A phenylalanine on one of the target's helices stood at the centre of this site, with side chains from the binder gathered around it. The target was a KilA-N domain-containing protein from Alcaligenes xylosoxydans xylosoxydans, and the binder a 79-residue, three-helix miniprotein. All structures and binding changes described here were computed by a model, not observed.

Target sequence: MPSALIIEPGDDRVPADVREMFLCAEAGDGFFYATGIAKRYGKEPHEWLRLPKTSEWLAAVSRYYEIPVDQCVRTKRGGEGKGTWLHRALRGPFAQWLDVDLSVWVDMQRAEAWKHLISSGEFSAALEMFAAIEKAGATNV

Starting binder: SLKEGVKELERLVRAFLKAFKKLKKLVKASKPGDYSPETRALIREVKRLFRLVLEAVIELWYYPEVREEVVAIIHMGDQ

A model of the two together, with the target as the first chain:
Amino acid sequence: MPSALIIEPGDDRVPADVREMFLCAEAGDGFFYATGIAKRYGKEPHEWLRLPKTSEWLAAVSRYYEIPVDQCVRTKRGGEGKGTWLHRALRGPFAQWLDVDLSVWVDMQRAEAWKHLISSGEFSAALEMFAAIEKAGATNV
Amino acid sequence: SLKEGVKELERLVRAFLKAFKKLKKLVKASKPGDYSPETRALIREVKRLFRLVLEAVIELWYYPEVREEVVAIIHMGDQ
């Protein structure tokens, strides 16, 4: 990879307060505060949630994460964080609906995580072994 | 909490490294394409642990304050 990877993905184009609102409330819980983010862009999460395409996204997330559709969206009725919280897998499609720079920034967090993981000798070696096993036709897992 | 997430990542990486070390030995001892049921089960387990580590790293990457620690954990099995 060229040294051009020195450019940090999208940080100066996405406001810091929006980046903080995409941070999950707790590790392992995996929900982000959609109401606060949408408000920053003059929108409300229900505008997105009622779109037919969003129903397709919810169904897909439900299948791949093996969680009920009604557990992909949480509503808090009062207090701090009042409003809509969305499952982490919906970050991409939600961001895409709001703003293109936000969407790119969200996508790049996943890309950066992958890049760092495969920079490890052990994890890189595991990928090479998985590829070799697949090429030999040894496993269908 | 964020500290709990980092601790879980460390646990997952240690489990991965242990399982991968065993898998390397079993694969080396095997004829390519001819793996015992034990070896095939371990292949699945190492792949599962790899995916769990990846998902944990992705989630923690949203928190800039732990990125250096995450990188250190990812490399813990390297020389």
């Amino acid at each position: 990879m060229p040294s051009a990877l020195i450019i940090e993905p999208g940080d100066d184009r996405v406001p810091a307060d929006v980046r903080e609102m995409f941070l999950c409330a707790e590790a392992g819980d995996g929900f982000f505060y959609a109401t606060g983010i949408a408000k920053r862009y003059g929108k409300e999460p229900h505008e997105w949630l009622r779109l037919p395409k969003t129903s397709e996204w919810l169904a897909a997330v439900s299948r791949y994460y093996e969680i009920p559709v009604d557990q992909c969206v949480r509503t808090k009725r009062g207090g701090e964080g009042k409003g809509t919280w969305l499952h982490r897998a919906l970050r991409g499609p939600f961001a895409q609906w709001l703003d293109v720079d936000l969407s790119v920034w969200v996508d790049m967090q996943r890309a950066e995580a992958w890049k760092h993981l495969i920079s490890s000798g052990e994890f890189s070696a595991a990928l090479e072994m998985f590829a070799a096993i697949e090429k030999a036709g040894a496993t269908n897992v | 909490s964020l500290k709990e997430g980092v601790k879980e990542l460390e646990r997952l990486v240690r489990a991965f490294l242990k399982a991968f070390k065993k898998l390397k030995k079993l694969v080396k001892a095997s004829k390519p394409g001819d793996y015992s049921p034990e070896t095939r089960a371990l292949i699945r387990e190492v792949k599962r642990l790899f995916r769990l580590v990846l998902e944990a790293v992705i989630e923690l990457w949203y928190y800039p304050e732990v990125r250096e620690e995450v990188v250190a954990i990812i490399h813990m099995g390297d020389q």

That phenylalanine, the target's Phe123, met the binder's Val13, Phe16, Phe50 and Val53. Each step made substitutions in the parent, the best binder up to that point, and was judged against it.

Step 1 was Lys47Arg/Glu59Ala/Asp78Glu. Lys47 had touched the target's Phe130 and Val141, Glu59 had formed salt bridges with its Arg88 and Arg91, and Asp78 had hydrogen-bonded to Ser120 and the backbone just beyond. The combination was predicted to be neutral for binding. Ala59 gave up the salt bridges, while Arg47 gained one with the target's Glu134 and Glu78 held on to Ser120, so losses and gains may have cancelled.

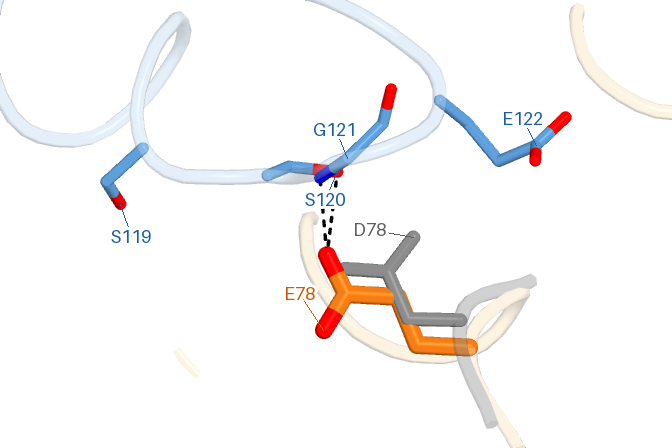
Asp78Glu beside target residues Ser119 to Glu122, with the old side chain gray, the new one orange and the target blue. Throughout, dashed lines are the polar contacts of just the one model drawn; a bond that most other predictions lack is treated as absent in the text.

Step 2, Phe16Leu/Glu59Trp/Tyr62Asp, again replaced the salt-bridging Glu59, along with Phe16, which lay on the target's Phe123 and Ala126, and Tyr62, which lay on its Arg91, Trp105 and Gln109. Predicted affinity decreased. Leu16 kept only Phe123, Trp59 rested on Arg88 with no charge to pair, and Asp62 merely grazed the target's Leu23. The combined loss of packing and charge pairing was a plausible cause.

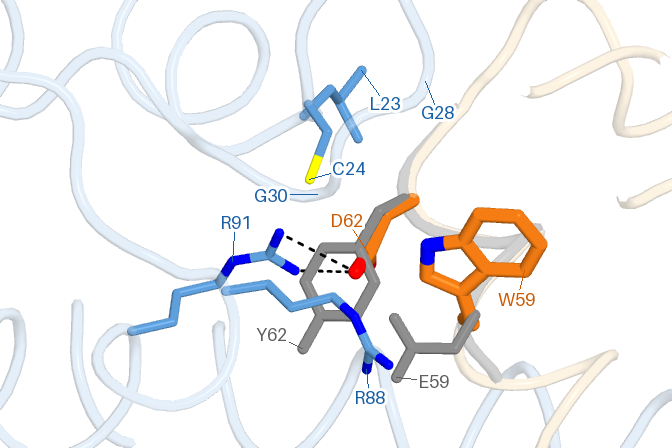
Tyr62Asp and Glu59Trp near the target's Leu23, Arg88 and Arg91, with the old binder laid onto the new pose.

Step 3 made Tyr35Val, in a binder loop where the tyrosine touched the target's Ile133 and Ala138. The variant was modelled as an equally effective binder. Valine retained only Ala138, suggesting that the ring contributed little at this edge of the site.

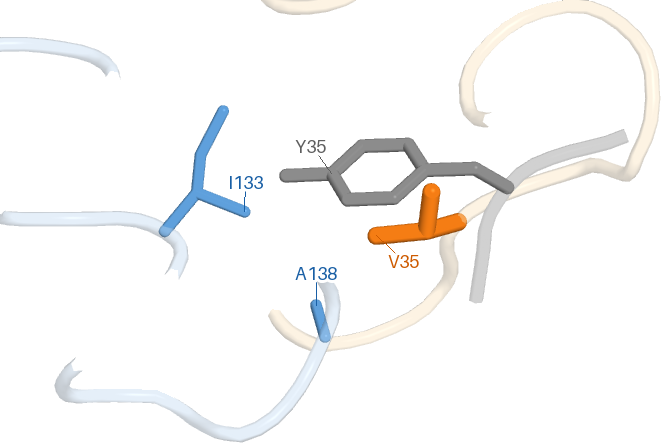
Tyr35Val with the target's Ile133 and Ala138.

Step 4 took the same tyrosine off Ile133 and Ala138 with Tyr35Leu. The target was expected to find this an unchanged partner. Leucine only brushed Ile133, further evidence that close packing here was dispensable.

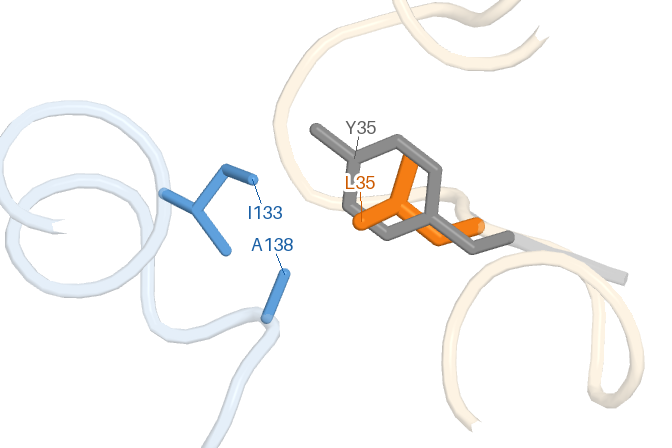
Tyr35Leu with the target's Ile133 and Ala138.

Step 5 introduced Ile74Leu on the third helix, where isoleucine sat against the target's His116 and Leu117 and made a backbone hydrogen bond to Ser120. The model gave no shift in binding. Leucine preserved all of this, as might be expected of an equally large, equally nonpolar side chain.

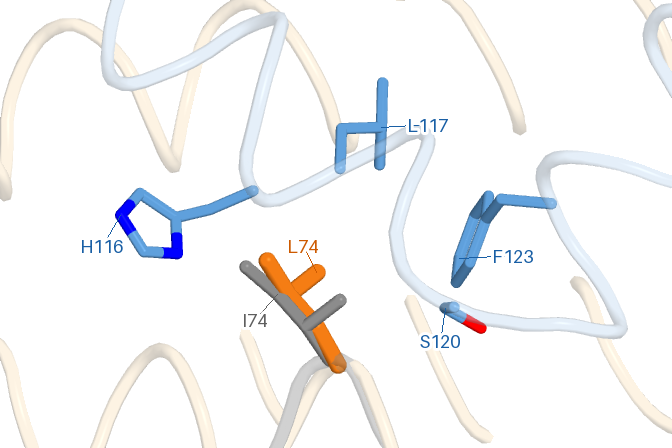
Ile74Leu among the target's His116, Leu117, Ser120 and Phe123.

Step 6 combined Phe16Tyr/Arg44Met/Glu55Asn. Phe16 had touched the target's Phe123 and Ala126, Arg44 its Val141, and Glu55 nothing consistently. For predicted binding, the set was inconsequential. Tyr16 stayed on Phe123 and traded Ala126 for a hydrogen bond to the backbone of Glu122, perhaps an even exchange. Met44 and Asn55 found no lasting partners.

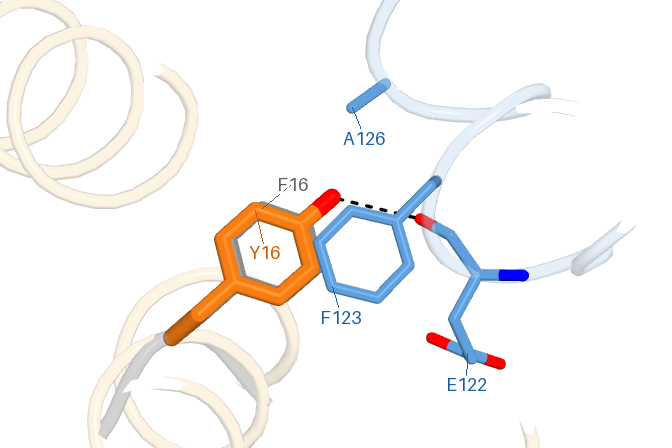
Phe16Tyr by the target's Glu122, Phe123 and Ala126, with the old binder superposed on the new pose.

Step 7, Asp78Asn, removed the charge from a residue that hydrogen-bonded to the target's Ser120 and the backbone of Gly121 and Glu122. This was computed to be a neutral change. Asparagine kept only the Ser120 bond, so neither the charge nor the backbone bonds appeared essential.

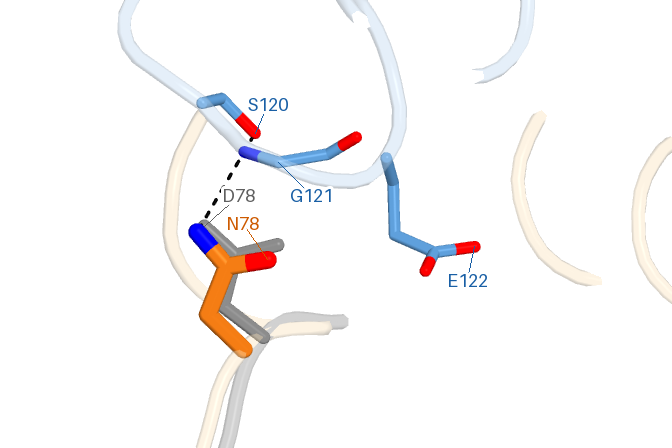
Asp78Asn with the target's Ser120, Gly121 and Glu122.

Step 8 was Gly5Leu/Arg44Lys/Tyr62Phe. Gly5 had no stable contact, Arg44 touched the target's Val141, and Tyr62 covered its Arg91, Trp105 and Gln109. Affinity was predicted to stay put. Phe62 kept the tyrosine's partners and added Val106, implying little need for the hydroxyl. Leu5 skimmed the target's Leu23, and Lys44 held nothing.

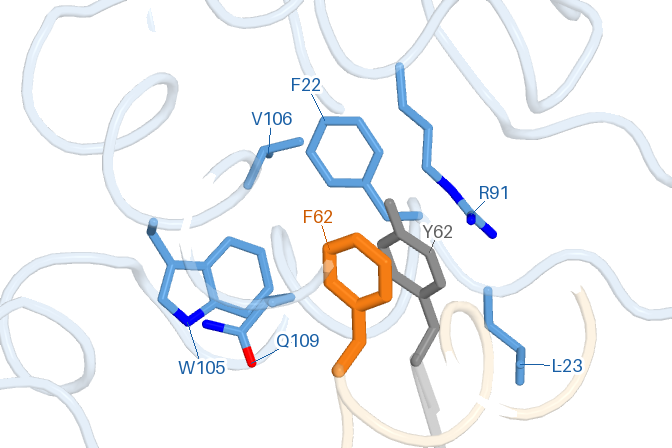
Tyr62Phe near the target's Arg91, Trp105, Val106 and Gln109.

Step 9, Leu54Val, shortened a second-helix side chain lying against the target's Trp114 and Leu117. In the model, it bound about as well as the parent. Valine still reached both residues, which probably made the smaller size tolerable.

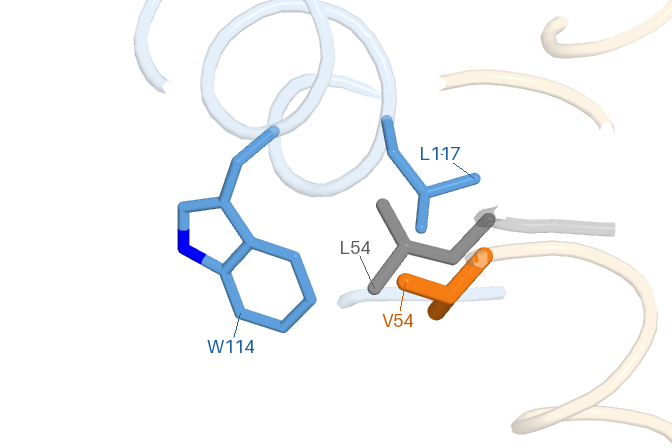
Leu54Val against the target's Trp114 and Leu117.

Step 10 made Leu23Phe/Phe50Gln/Arg67Asp. The binder's Leu23 had touched the target's Met129, and Arg67 had hydrogen-bonded to its Gln109. Phe50 had filled a nonpolar patch formed by the target's Trp114, Leu117, Phe123, Ala126, Leu127 and Phe130. The result was a far looser predicted partner. Gln50 retained only Phe123 and Asp67 lost contact, although Phe23 spread onto Phe130 and Ile133. Putting a polar amide in the hydrophobic centre was the likeliest cause, but it was not tested alone.

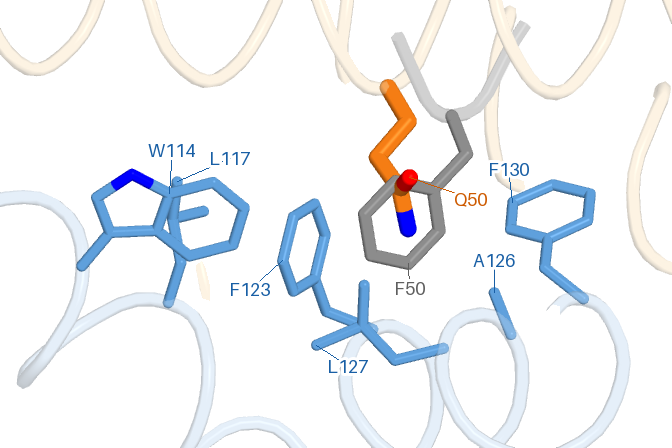
Phe50Gln amid the target's Trp114, Leu117, Phe123, Ala126, Leu127 and Phe130.

Step 11, Tyr62Ala, removed the ring that rested on the target's Arg91, Trp105 and Gln109. No real shift in computed binding followed. Alanine touched the target's Arg19 and Trp105, and the binder's Leu54 picked up Ala113. Despite its broad contact, the ring apparently offered little net benefit.

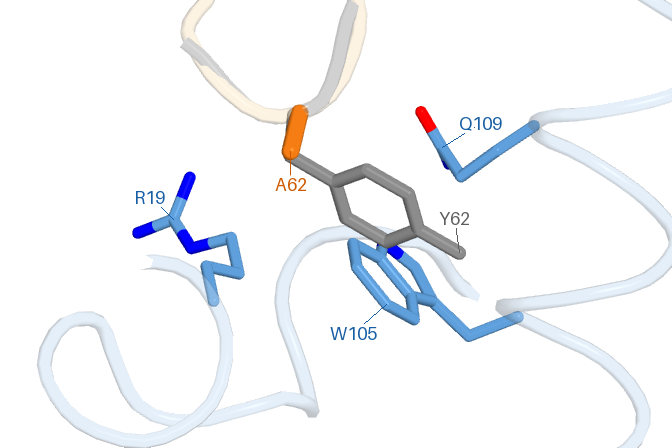
Tyr62Ala near the target's Arg19, Trp105 and Gln109, with the old binder laid onto the new pose.

Step 12 was Lys24Arg, at a first-helix lysine that paired with the target's Glu122 and lay along Met129. The substitution was inconsequential for predicted binding. Arginine did both jobs, presumably because it too carries a positive charge on a long chain.

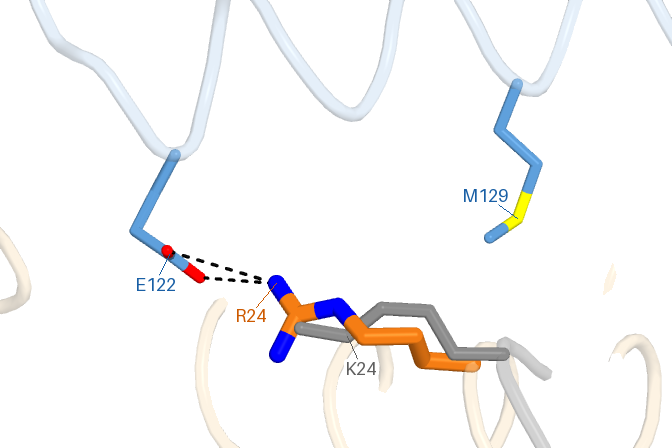
Lys24Arg with the target's Glu122 and Met129.

Step 13 introduced Ala56Gln on the second helix, where alanine had no regular contact with the target. This was a predicted improvement, and the variant became the parent. Gln56 had no steady partner either. Elsewhere, the binder's Lys47 gained a salt bridge to the target's Glu134 and Glu59 touched its Cys24, while other contacts lapsed. These changes did not clearly explain the gain.

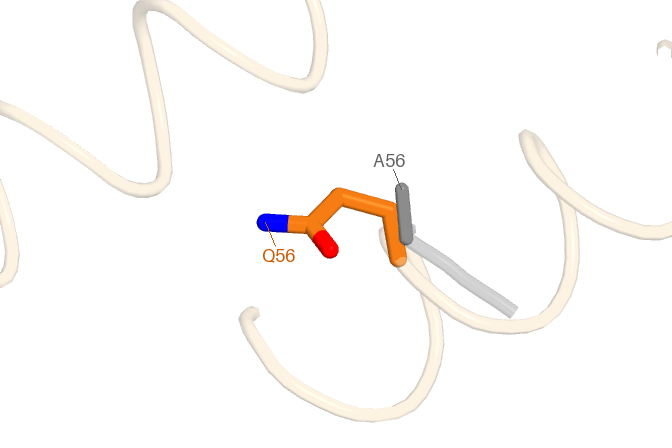
Ala56Gln, with no target residue close enough to be drawn.

Step 14 was Arg44Leu/Arg67Trp/Asp78Asn. In the new parent, Arg44 was free, while Arg67 formed a salt bridge with the target's Asp11 and hydrogen bonds with Gln109 and the Ile6 backbone. Asp78 bonded to the target's Ser120 and adjoining backbone, close to the like charge of Glu122. Affinity was expected to decrease. Leu44 and Trp67 made no lasting contacts, whereas Asn78 kept its hydrogen bonds. Since Asp78Asn alone had been neutral earlier, the loss of Arg67's polar links was the leading suspect.

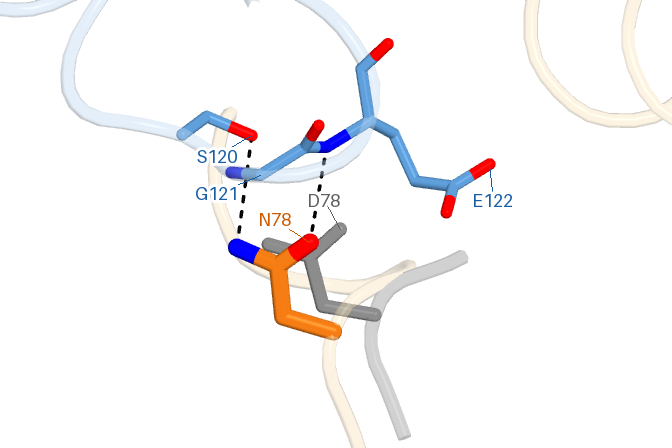
Asp78Asn beside the target's Ser120, Gly121 and Glu122.

Step 15, Leu54Phe, enlarged the residue on the target's Trp114 and Leu117. The variant was predicted to bind as effectively as the parent. The ring also reached Arg110 and Ala113, without evident benefit. Taken with valine, this suggested a position that accepted nonpolar side chains of quite different sizes.

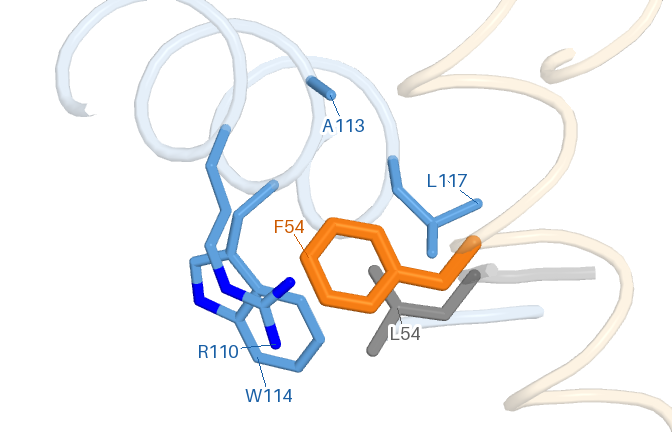
Leu54Phe against the target's Arg110, Ala113, Trp114 and Leu117.

Step 16 made Ile58Thr/Tyr62Gly/Tyr63Phe around the end of the second helix. Ile58 had touched the target's Arg110 and Ala113, and Tyr62 its Arg91, Trp105 and Gln109. Tyr63 had rested on the target's Leu23 and hydrogen-bonded to the Cys24 backbone. The model made this a far tighter partner, and it became the parent.

The binder shifted its pose. Thr58 lay against the target's Gln109 and Arg110, the Gly62 backbone hydrogen-bonded to Arg19, and Phe63 settled on Arg19 and Glu20. Farther off, the binder's Glu8 reached the target's Ala27 and Gly28, and Arg51 paired with Asp29, while the Lys47 salt bridge and the bond from Arg67 to Gln109 were lost. Reduced bulk may have allowed the new seating, though no single substitution could be credited.

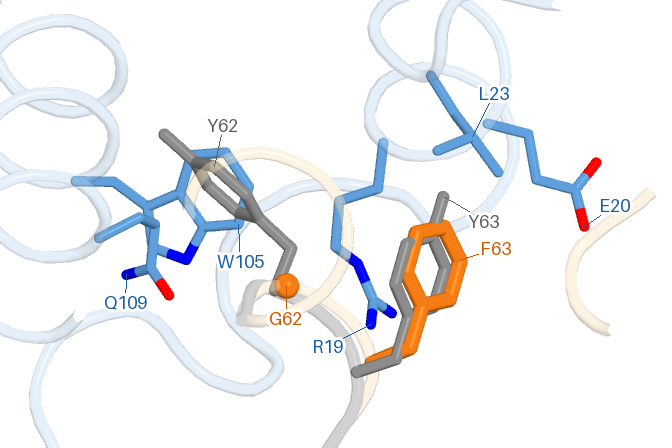
Tyr62Gly and Tyr63Phe near the target's Arg19, Glu20, Leu23, Trp105 and Gln109, with the old binder superposed on the new pose.

Step 17 was Arg48Lys/Gly62Ser/Ile74Pro. Arg48 had grazed the target's Asp29, Gly62 had bonded to its Arg19, and Ile74 had packed against its His116, Leu117 and Phe123. A large decline in predicted binding followed. Ser62 touched Trp105 in place of Arg19, Lys48 and Pro74 made no stable contacts, and the binder's links to the target's Gly28 and Asp29 weakened. Proline may have both vacated a hydrophobic patch and distorted the third helix, but its share of the loss was not isolated.

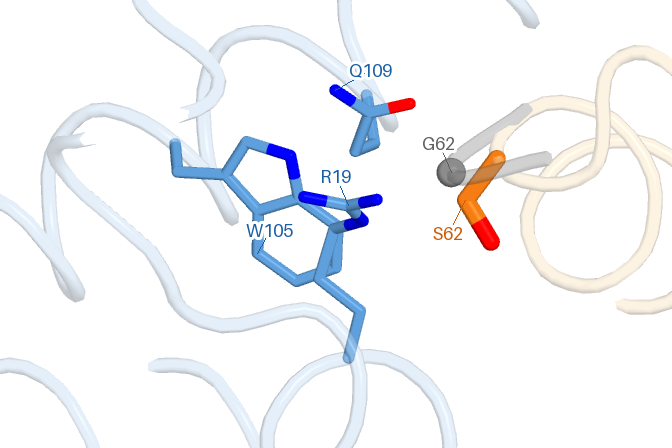
Gly62Ser near the target's Arg19, Trp105 and Gln109.

Step 18 combined Leu23Glu/Glu59Ser/Gly62Tyr. The binder's Leu23 had touched the target's Met129, and Gly62 had bonded to Arg19. Glu59 had paired with the target's Arg88 and Arg91 and hydrogen-bonded to the Cys24 backbone. The set was harmful to modelled binding. Tyr62 kept the Arg19 bond and added packing, including on Phe22 and Trp105, but Ser59 retained only a hydrogen bond to Arg91, and Glu23 put a charge against nonpolar Met129. Either of those two changes might have outweighed the added packing.

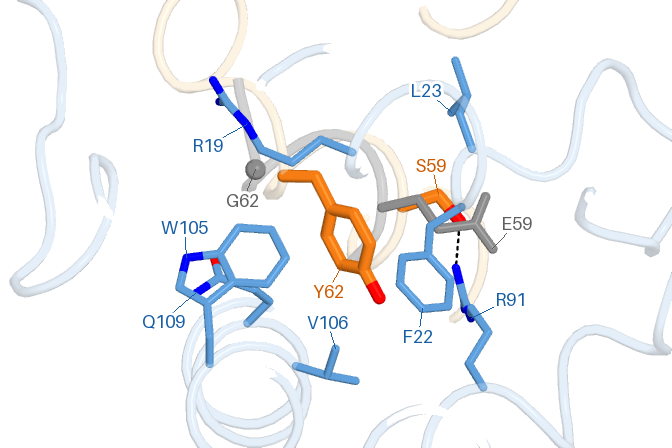
Gly62Tyr and Glu59Ser near the target's Arg19, Phe22, Arg91 and Trp105.

The best design was that of step 16, carrying Ala56Gln/Ile58Thr/Tyr62Gly/Tyr63Phe. It was predicted to bind far better than the starting binder, with a confidently modelled interface.

Its sequence: SLKEGVKELERLVRAFLKAFKKLKKLVKASKPGDYSPETRALIREVKRLFRLVLEQVTELWGFPEVREEVVAIIHMGDQ

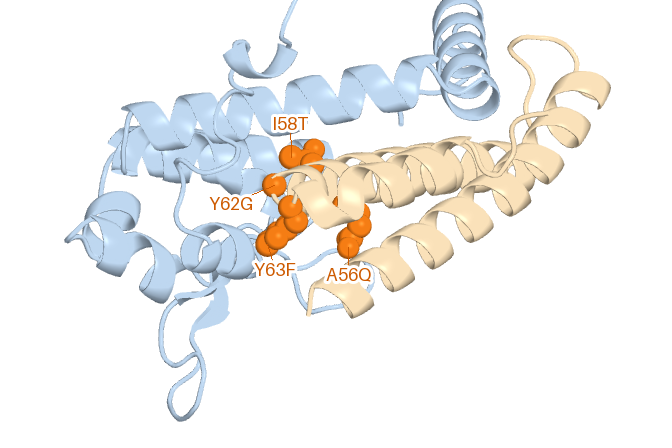
The whole final complex, with the target pale blue, the binder pale orange and side chains that differ from the start as orange spheres.

Overall, the predictions favored nonpolar cover for the target surface from Trp114 to Phe130. The binder supplied this with aromatic Phe16, Phe20 and Phe50, supported by Val13, Val53, and aliphatic residues at 23 and 74. Position 54 accepted valine, leucine or phenylalanine, while 35 and 44 seemed to matter little.

Around that core, the favored design matched the target's charges: lysine at binder position 24 facing Glu122 (arginine served equally), Arg51 facing Asp29, and Glu55 and Glu59 facing Arg88, Arg91 and Arg110. Position 78 accepted aspartate or asparagine as a hydrogen-bond partner for Ser120. The predicted gains came from glutamine at 56, which bonded to the target's Arg88 in the final pose, and from Thr58, Gly62 and Phe63 together.

The models argued against polar or charged residues at 50 and 23, proline at 74, and loss of Arg67, although each was seen only alongside other substitutions. Replacing Glu59 was tolerated in one combination but featured in two with weaker predicted binding, making glutamate the safer choice.